Interviewer: The target is a DUF1488 domain-containing protein from Betaproteobacteria.

Target sequence: MTIAFPSVEAWDANRGVVAFPADDNGKRVHCAISWEALQDNFDGNDVAPLDCFRANRGAIEAKAESFIRHGRSEPDGSILIRSQDGP

Starting nanobody, numbered sequentially like the target: QVQLQESGGGLVAAGGSLRLSCAASGNTLDIALTGWYRQAPGKERELVASISLFGSTNYADSVKGRFTISRDNAKNTVYLAMASLKPEDTAVYYCAAITLRDTETISPRPGYMKYWGQGTQVTVSS

Modelled complex:
């Protein structure tokens, strides 16, 4: 099982999340981490959301990968990492 | 590169309904936000409704409760269902989109959108 993360990300102002893609064996999976999760779990309180994401990319992508592998997705198949999901 | 084609515009009586379609082609997997915008003569282009790749929607106050944006991922098409139409809804309606690769900030404001359709006229008669 091959999961890759292209090196692109964007701040979604309407949802308050950093959006980033994954490719699960060639199938696109849409991932996001909330600003609350960045603040609570990744020292993001005084840091712009994208800067916090980039500083913690490895850990955040590893968590998204775990969600994909364990089928822990939103009803639409996307991945959303929330504050309650921990570091 | 994304191409957008609007359809579904026309003349409708006040109180009537219309459904606009925006078909997307090209790099559609990377689309982060799609929106409907409108411009009446002599006015600035304004947001009507937007839908994110996660299904989150945003509506202008003037259309809340009357318009619904939706998406069919199998057809790469975004719809705007317009009900209870008023003469002040008369405008050219444009579909626009932005991809994750085009920007670091996803926002429905017109200045943040990169790909635009050619527009479809909606005219609401009194």
């Amino acid at each position: 099982m091959t999961i890759a993360f292209p090196s692109v990300e964007a701040w979604d102002a309407n949802r308050g999340v950093v959006a980033f893609p994954a490719d699960d064996n060639g199938k696109r999976v849409h991932c996001a981490i909330s600003w609350e999760a960045l603040q609570d779990n990744f020292d993001g309180n005084d840091v712009a959301p994208l800067d916090c994401f980039r500083a913690n990319r490895g850990a955040i992508e590893a968590k998204a990968e775990s969600f994909i592998r364990h089928g822990r997705s939103e009803p639409d198949g996307s991945i959303l990492i929330r504050s309650q999901d921990g570091p | 590169q994304v191409q957008l084609q609007e359809s579904g515009g026309g003349l409708v009586a006040a109180g009537g309904s219309l459904r606009l379609s925006c078909a997307a082609s090209g790099n559609t997997l990377d689309i982060a936000l799609t929106g409907w915008y409108r411009q009446a003569p002599g006015k600035e282009r304004e947001l009507v409704a937007s839908i994110s790749l996660f299904g989150s929607t945003n509506y202008a106050d003037s259309v809340k409760g009357r318009f619904t944006i939706s998406r069919d991922n199998a057809k790469n098409t975004v719809y705007l269902a317009m009900a209870s139409l008023k003469p002040e809804d008369t405008a050219v309606y444009y579909c626009a989109a932005i991809t994750l690769r085009d920007t670091e900030t996803i926002s429905p404001r017109p200045g943040y959108m990169k790909y635009w359709g050619q527009g479809t006229q909606v005219t609401v008669s009194s």

Designer: Every structure here is modeled, so each effect on binding is a prediction rather than a measurement.

Interviewer: Does the Phe54Trp + Lys114Arg variant show enhanced affinity over the starting nanobody?

Designer: No, predicted affinity is diminished. The binder's Phe54, in CDR2, lies against target Arg15, Ala19, His30, Cys31, Ala32 and Ser78, while its Lys114, in CDR3, makes no lasting contact. The variant has no reliable pose, and neither mutation can be singled out.

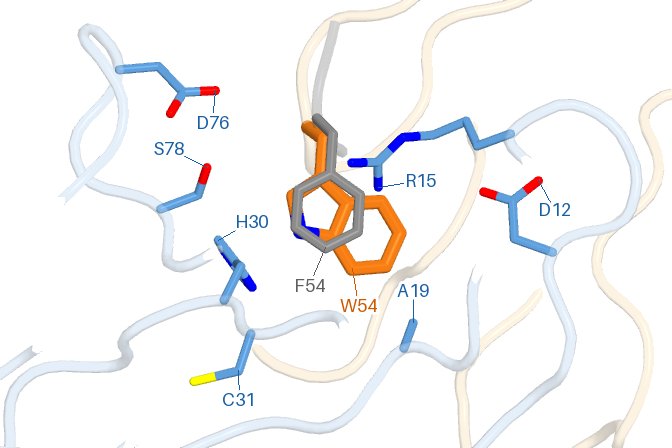
Phe54Trp near target Asp12, Arg15 and His30, with the old side chain gray, the new one orange and target residues blue. Only one of the repeated predictions is pictured each time, with dashes for its possible hydrogen bonds; the text follows the consensus of the predictions, so the two can differ.

Interviewer: Can Leu29Trp + Phe54Trp be regarded as beneficial for engaging the target?

Designer: No, it is predicted to be detrimental. The binder's Leu29, in CDR1, rests on target Arg28. Two bulkier side chains may be hard to accommodate, but the placement is too uncertain to tell.

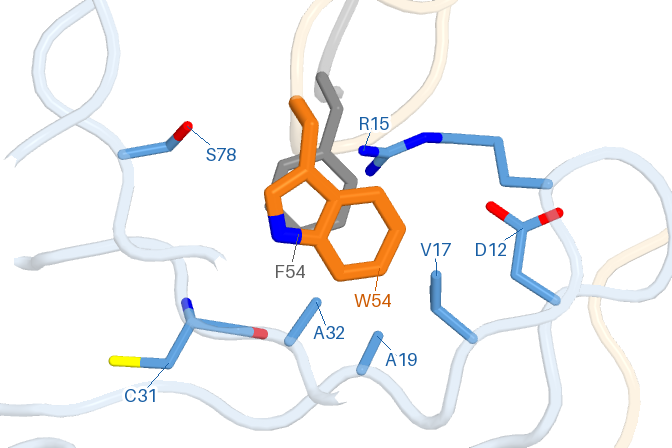
Phe54Trp near target Arg15, Ala19 and Ala32.

Interviewer: Does Leu29Trp alone make the binder stickier?

Designer: No, less sticky in the prediction. Replacing the leucine beside target Arg28 is enough to unsettle this design, and there are no dependable new contacts to show why.

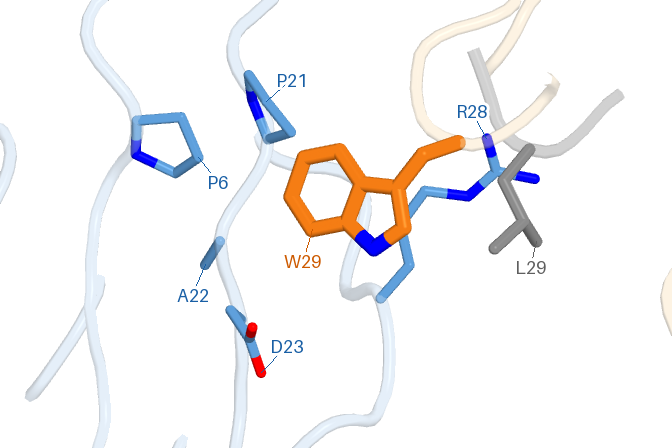
Leu29Trp near target Pro6, Pro21 and Arg28.

Interviewer: Does Leu29Trp + Phe54Trp + Lys114Arg make it a weaker binder?

Designer: Yes, a weaker one is predicted, again without a trustworthy pose. Adding arginine at a binder position with no steady target contact does not rescue the two tryptophans. The starting design remains the parent sequence.

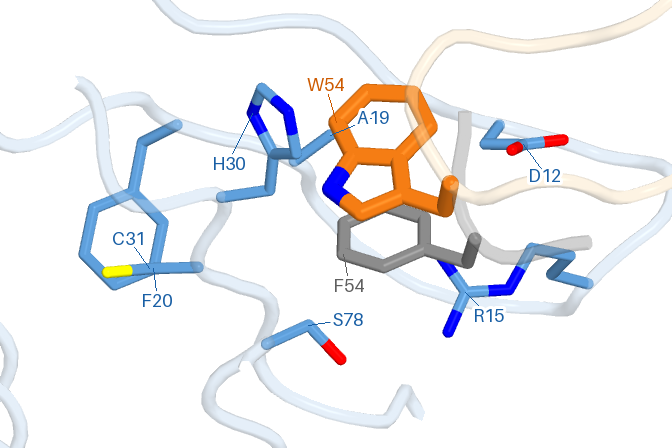
Phe54Trp near target Arg15, Phe20 and His30.

Interviewer: Does Ser52Asn + Thr105Glu enhance affinity?

Designer: Yes, predicted affinity is greatly enhanced. In CDR2, Ser52 only grazes target Asp12 and Arg15, whereas the longer Asn52 hydrogen-bonds to Asp12. In CDR3, Thr105 brushes target Ala10 and Trp11, whereas Glu105 packs against Trp11.

Better reach to this target strand plausibly outweighs the losses: binder Ser56 and Pro108 stop packing on target Arg15 and Asn14, respectively, and binder Ile106 loses its backbone bond to target Ala13. The mutations share the credit, and both enter the parent sequence.

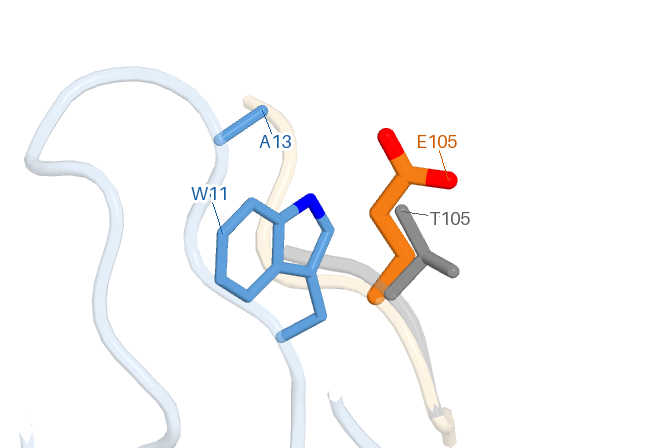
Thr105Glu near target Trp11 and Ala13.

Interviewer: Is Asp30Phe + Leu100Phe beneficial?

Designer: No, it is predicted to be strongly detrimental. The binder's Asp30 forms a salt bridge with target Arg28, and its Leu100 sits against target Val8 and Pro21. Phenylalanine removes the charge from one site and may crowd the other, though no credible pose emerges to check this.

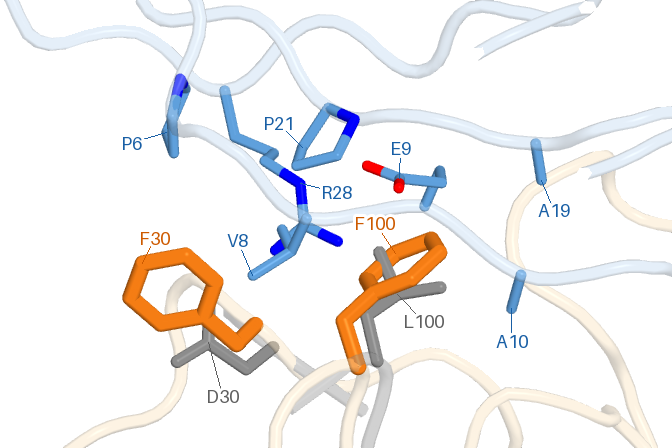
Leu100Phe and Asp30Phe with target Val8, Pro21 and Arg28.

Interviewer: Does Leu29Trp + Leu53Phe make it stickier?

Designer: No, it is modeled as far less sticky. Trp29 keeps the leucine's packing and backbone hydrogen bond with target Arg28 and adds target Asp23. In CDR2, Phe53 spreads from target His30 to Ala19, Phe20 and Pro21, and hydrogen-bonds to His30 through backbone.

Binder Phe54 gains target Asp12 and Val17 but loses His30, and the salt bridge from binder Asp30 disappears. More contact evidently need not mean a better fit.

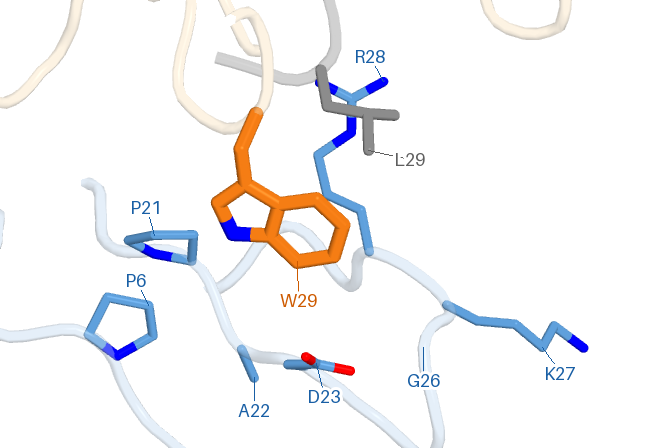
Leu29Trp near target Asp23, Lys27 and Arg28.

Interviewer: Would Arg101Gly + Thr103Asp + Ile106Glu weaken binding?

Designer: Yes, much weaker binding is predicted, with no settled pose. In the parent's CDR3, Arg101 packs against target Val8, Thr103 skims target Glu9 and Ala10, and Ile106 covers target Ala10 and Asp12 while pairing backbones with Trp11. Removing a side chain and putting acids near Glu9 and Asp12 could cost packing and add repulsion.

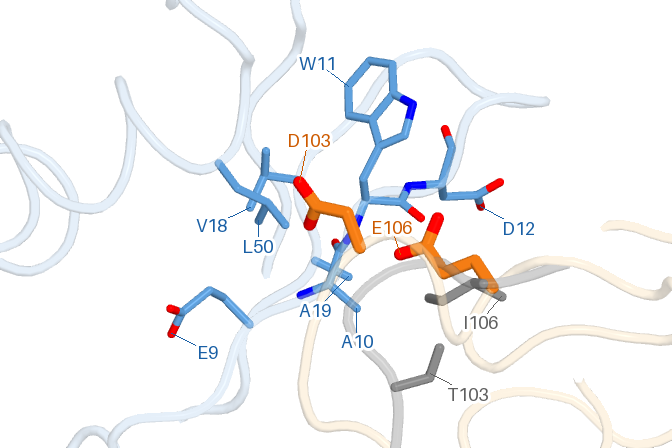
Ile106Glu and Thr103Asp, laid onto the earlier design's pose, near target Glu9, Ala10 and Asp12.

Interviewer: Does Leu29Trp alone enhance affinity over the current parent sequence?

Designer: No, computed affinity is sharply diminished. The tryptophan keeps the contacts with target Arg28 and reaches Pro6, Pro21, Ala22 and Asp23, while binder Leu100 gains target Ala10. Binder Asp30 again loses its salt bridge to Arg28, which may contribute without being the whole explanation.

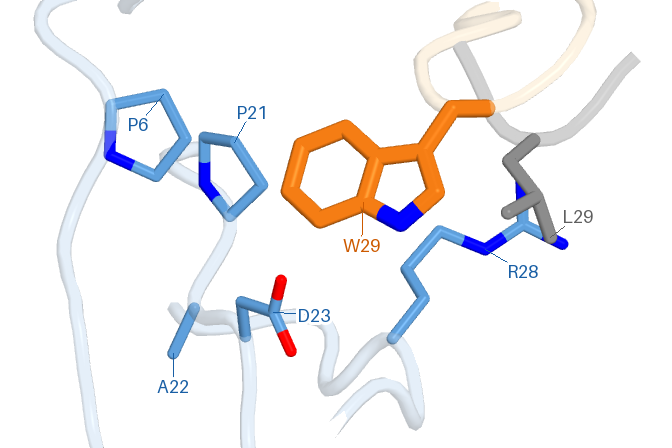
Leu29Trp among target Pro6, Pro21, Ala22, Asp23 and Arg28.

Interviewer: Can Leu29Ser be regarded as beneficial?

Designer: No, it is inconsequential in the prediction, so leucine stays. Serine preserves both the packing and the backbone hydrogen bond with target Arg28, suggesting that leucine's hydrophobic bulk adds little.

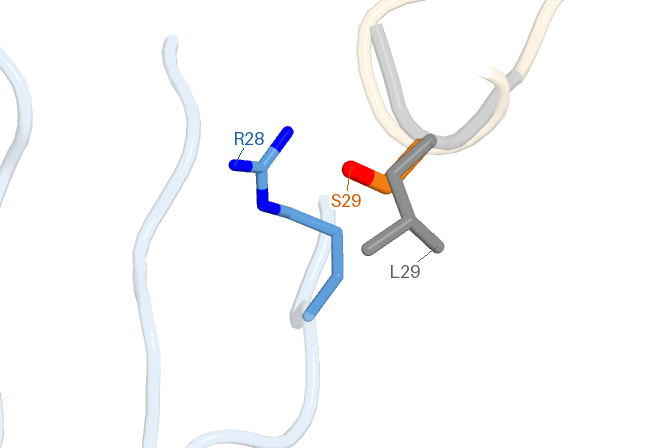
Leu29Ser beside target Arg28.

Interviewer: Does Phe54Tyr + Ser56Val + Glu105Leu make it stickier?

Designer: No, it is predicted to be much less sticky. This adds a hydroxyl to the binder's ring near target Ala19 and Ala32, branches a serine that just brushes target Arg15, and replaces the glutamate against target Trp11. Without a dependable pose, the cause stays open.

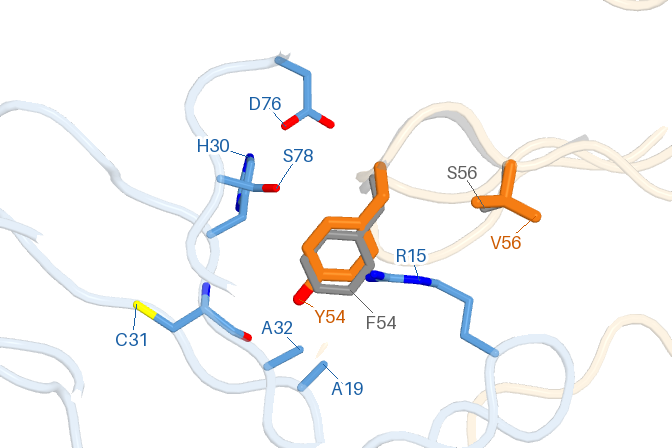
Phe54Tyr and Ser56Val near target Arg15, Ala19 and Ala32.

Interviewer: Does Glu104Gln make it a weaker binder?

Designer: Yes, weaker by prediction. This CDR3 glutamate pairs backbones with target Trp11, packs against target Leu50 and forms a salt bridge with target Arg54. Glutamine, similar in shape but neutral, loses only the salt bridge, so the charge appears to matter.

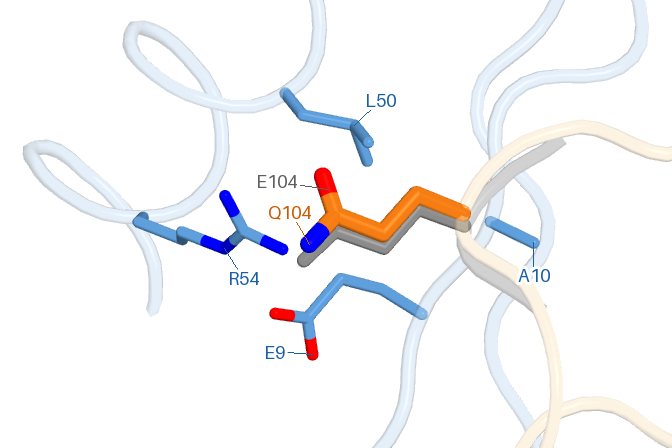
Glu104Gln near target Leu50 and Arg54.

Interviewer: Does Phe54Trp alone enhance affinity?

Designer: Yes, predicted affinity is enhanced, and it joins the parent sequence. Trp54 retains the phenylalanine's packing except with target Cys31, and hydrogen-bonds to target Asp12, while binder Asn52 gives up that bond. The indole NH offers a donor that phenylalanine lacks, which may explain the gain. The earlier trials with Trp54 carried other mutations and lacked Asn52 and Glu105.

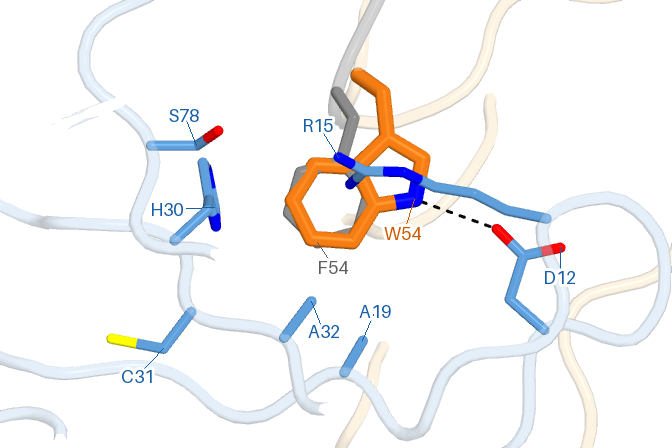
Phe54Trp near target Asp12, Arg15, Ala19 and His30.

Interviewer: Is Leu29Arg + Leu100Phe + Ile106Gln beneficial?

Designer: No, it is predicted to be very detrimental, and the pose is uncertain. It brings a positive charge beside target Arg28, a bigger side chain against target Pro21 and a polar one over target Ala10. Any of these could be responsible.

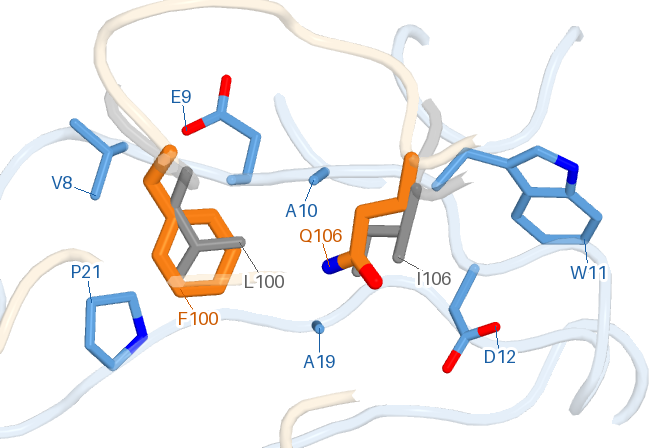
Leu100Phe and Ile106Gln near target Ala10, Asp12 and Pro21.

Interviewer: Does Ser56Arg + Ile106Arg make it stickier?

Designer: No, far less sticky in the model, with no convincing placement. Binder Ser56 hardly meets target Asn14, whereas binder Ile106 packs against target Ala10 and Asp12. Arginine might seem to suit Asp12, but isoleucine's compact, nonpolar shape may matter more, though the pair cannot be separated.

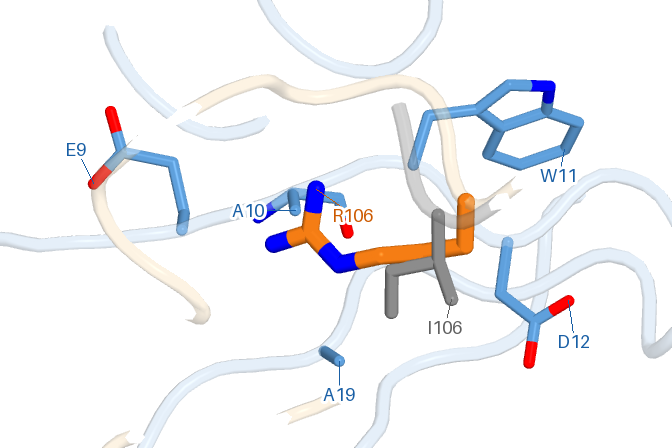
Ile106Arg, laid onto the earlier design's pose, near target Ala10, Trp11 and Asp12.

Interviewer: Does Leu53Val + Arg101Lys weaken binding?

Designer: Yes, binding is predicted to be much weaker. Val53 still rests on target His30, but Lys101 loses most of the arginine's contact with target Val8, and binder Trp54 loses its hydrogen bond to target Asp12. Even conservative mutations seem able to disturb the fit.

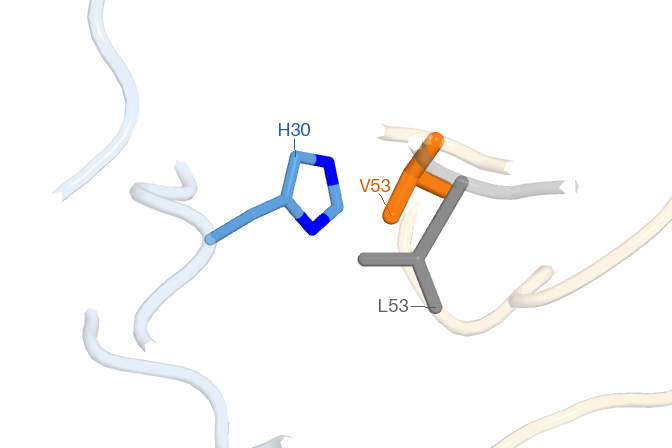
Leu53Val beside target His30.

Interviewer: Does Leu29Trp + Ile98Val + Met113Leu enhance affinity?

Designer: Yes, predicted affinity is enhanced, and all three are kept. Trp29 holds on to target Arg28 and adds Pro6, Pro21, Ala22 and Asp23, while binder Asp30 loses its salt bridge. Binder positions 98 and 113, in CDR3, have no steady target contact before or after.

Trp29 made the same trade in an unfavorable trial, so its contacts do not explain the reversal. Val98 and Leu113 might adjust the loop, or Trp54 might provide a better setting.

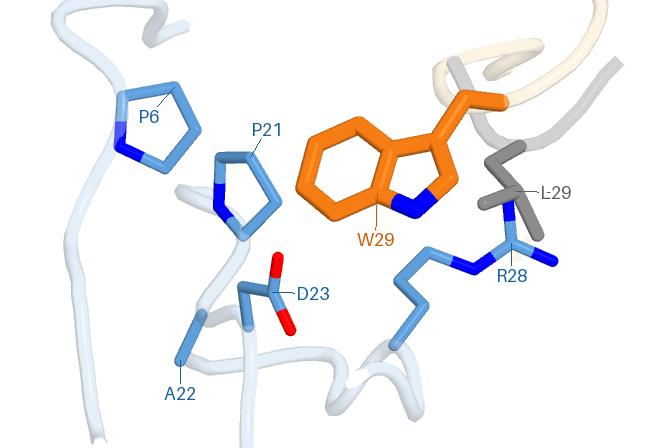
Leu29Trp near target Pro6, Pro21, Asp23 and Arg28.

Interviewer: Which design is best overall?

Designer: That one, combining Leu29Trp, Ser52Asn, Phe54Trp, Ile98Val, Thr105Glu and Met113Leu. It has a confidently modeled interface and is predicted to bind far better than the start.

Final sequence: QVQLQESGGGLVAAGGSLRLSCAASGNTWDIALTGWYRQAPGKERELVASINLWGSTNYADSVKGRFTISRDNAKNTVYLAMASLKPEDTAVYYCAAVTLRDTEEISPRPGYLKYWGQGTQVTVSS

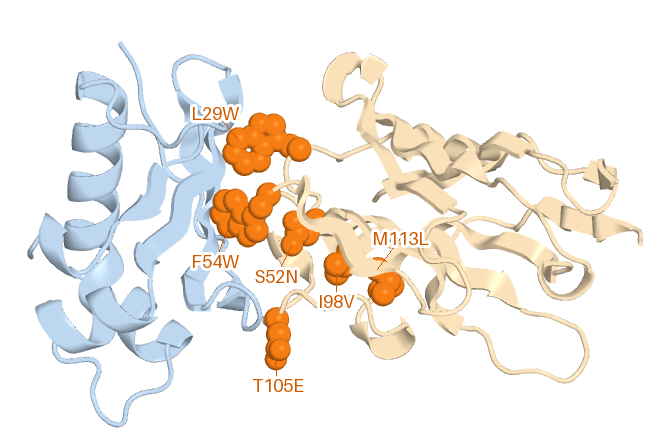
The final complex, with the target pale blue, the binder pale orange and side chains that differ from the start as orange spheres.

Interviewer: What does this target want from a binder?

Designer: The predictions favor a CDR3 that pairs backbones with target Trp11 through binder positions 104 and 106, with a negative charge at 104 for target Arg54. They also favor the binder's Asn52 and Glu105, introduced together, and tryptophan at 54, packing across target Arg15, Ala19 and His30 while hydrogen-bonding to Asp12.

They support keeping the binder's Leu53 against target His30, Leu100 and Arg101 against target Val8, and Ile106 against target Ala10, although replacements there appear only in combinations. Binder position 29 tolerates serine, while tryptophan is favored only alongside Trp54, Val98 and Leu113.

The predictions argue against neutralizing binder Glu104 and, more tentatively, against phenylalanine at 100 or polar and charged side chains at 106. Added bulk needs to suit the rest of the binder, because extra contacts alone do not ensure stronger predicted binding.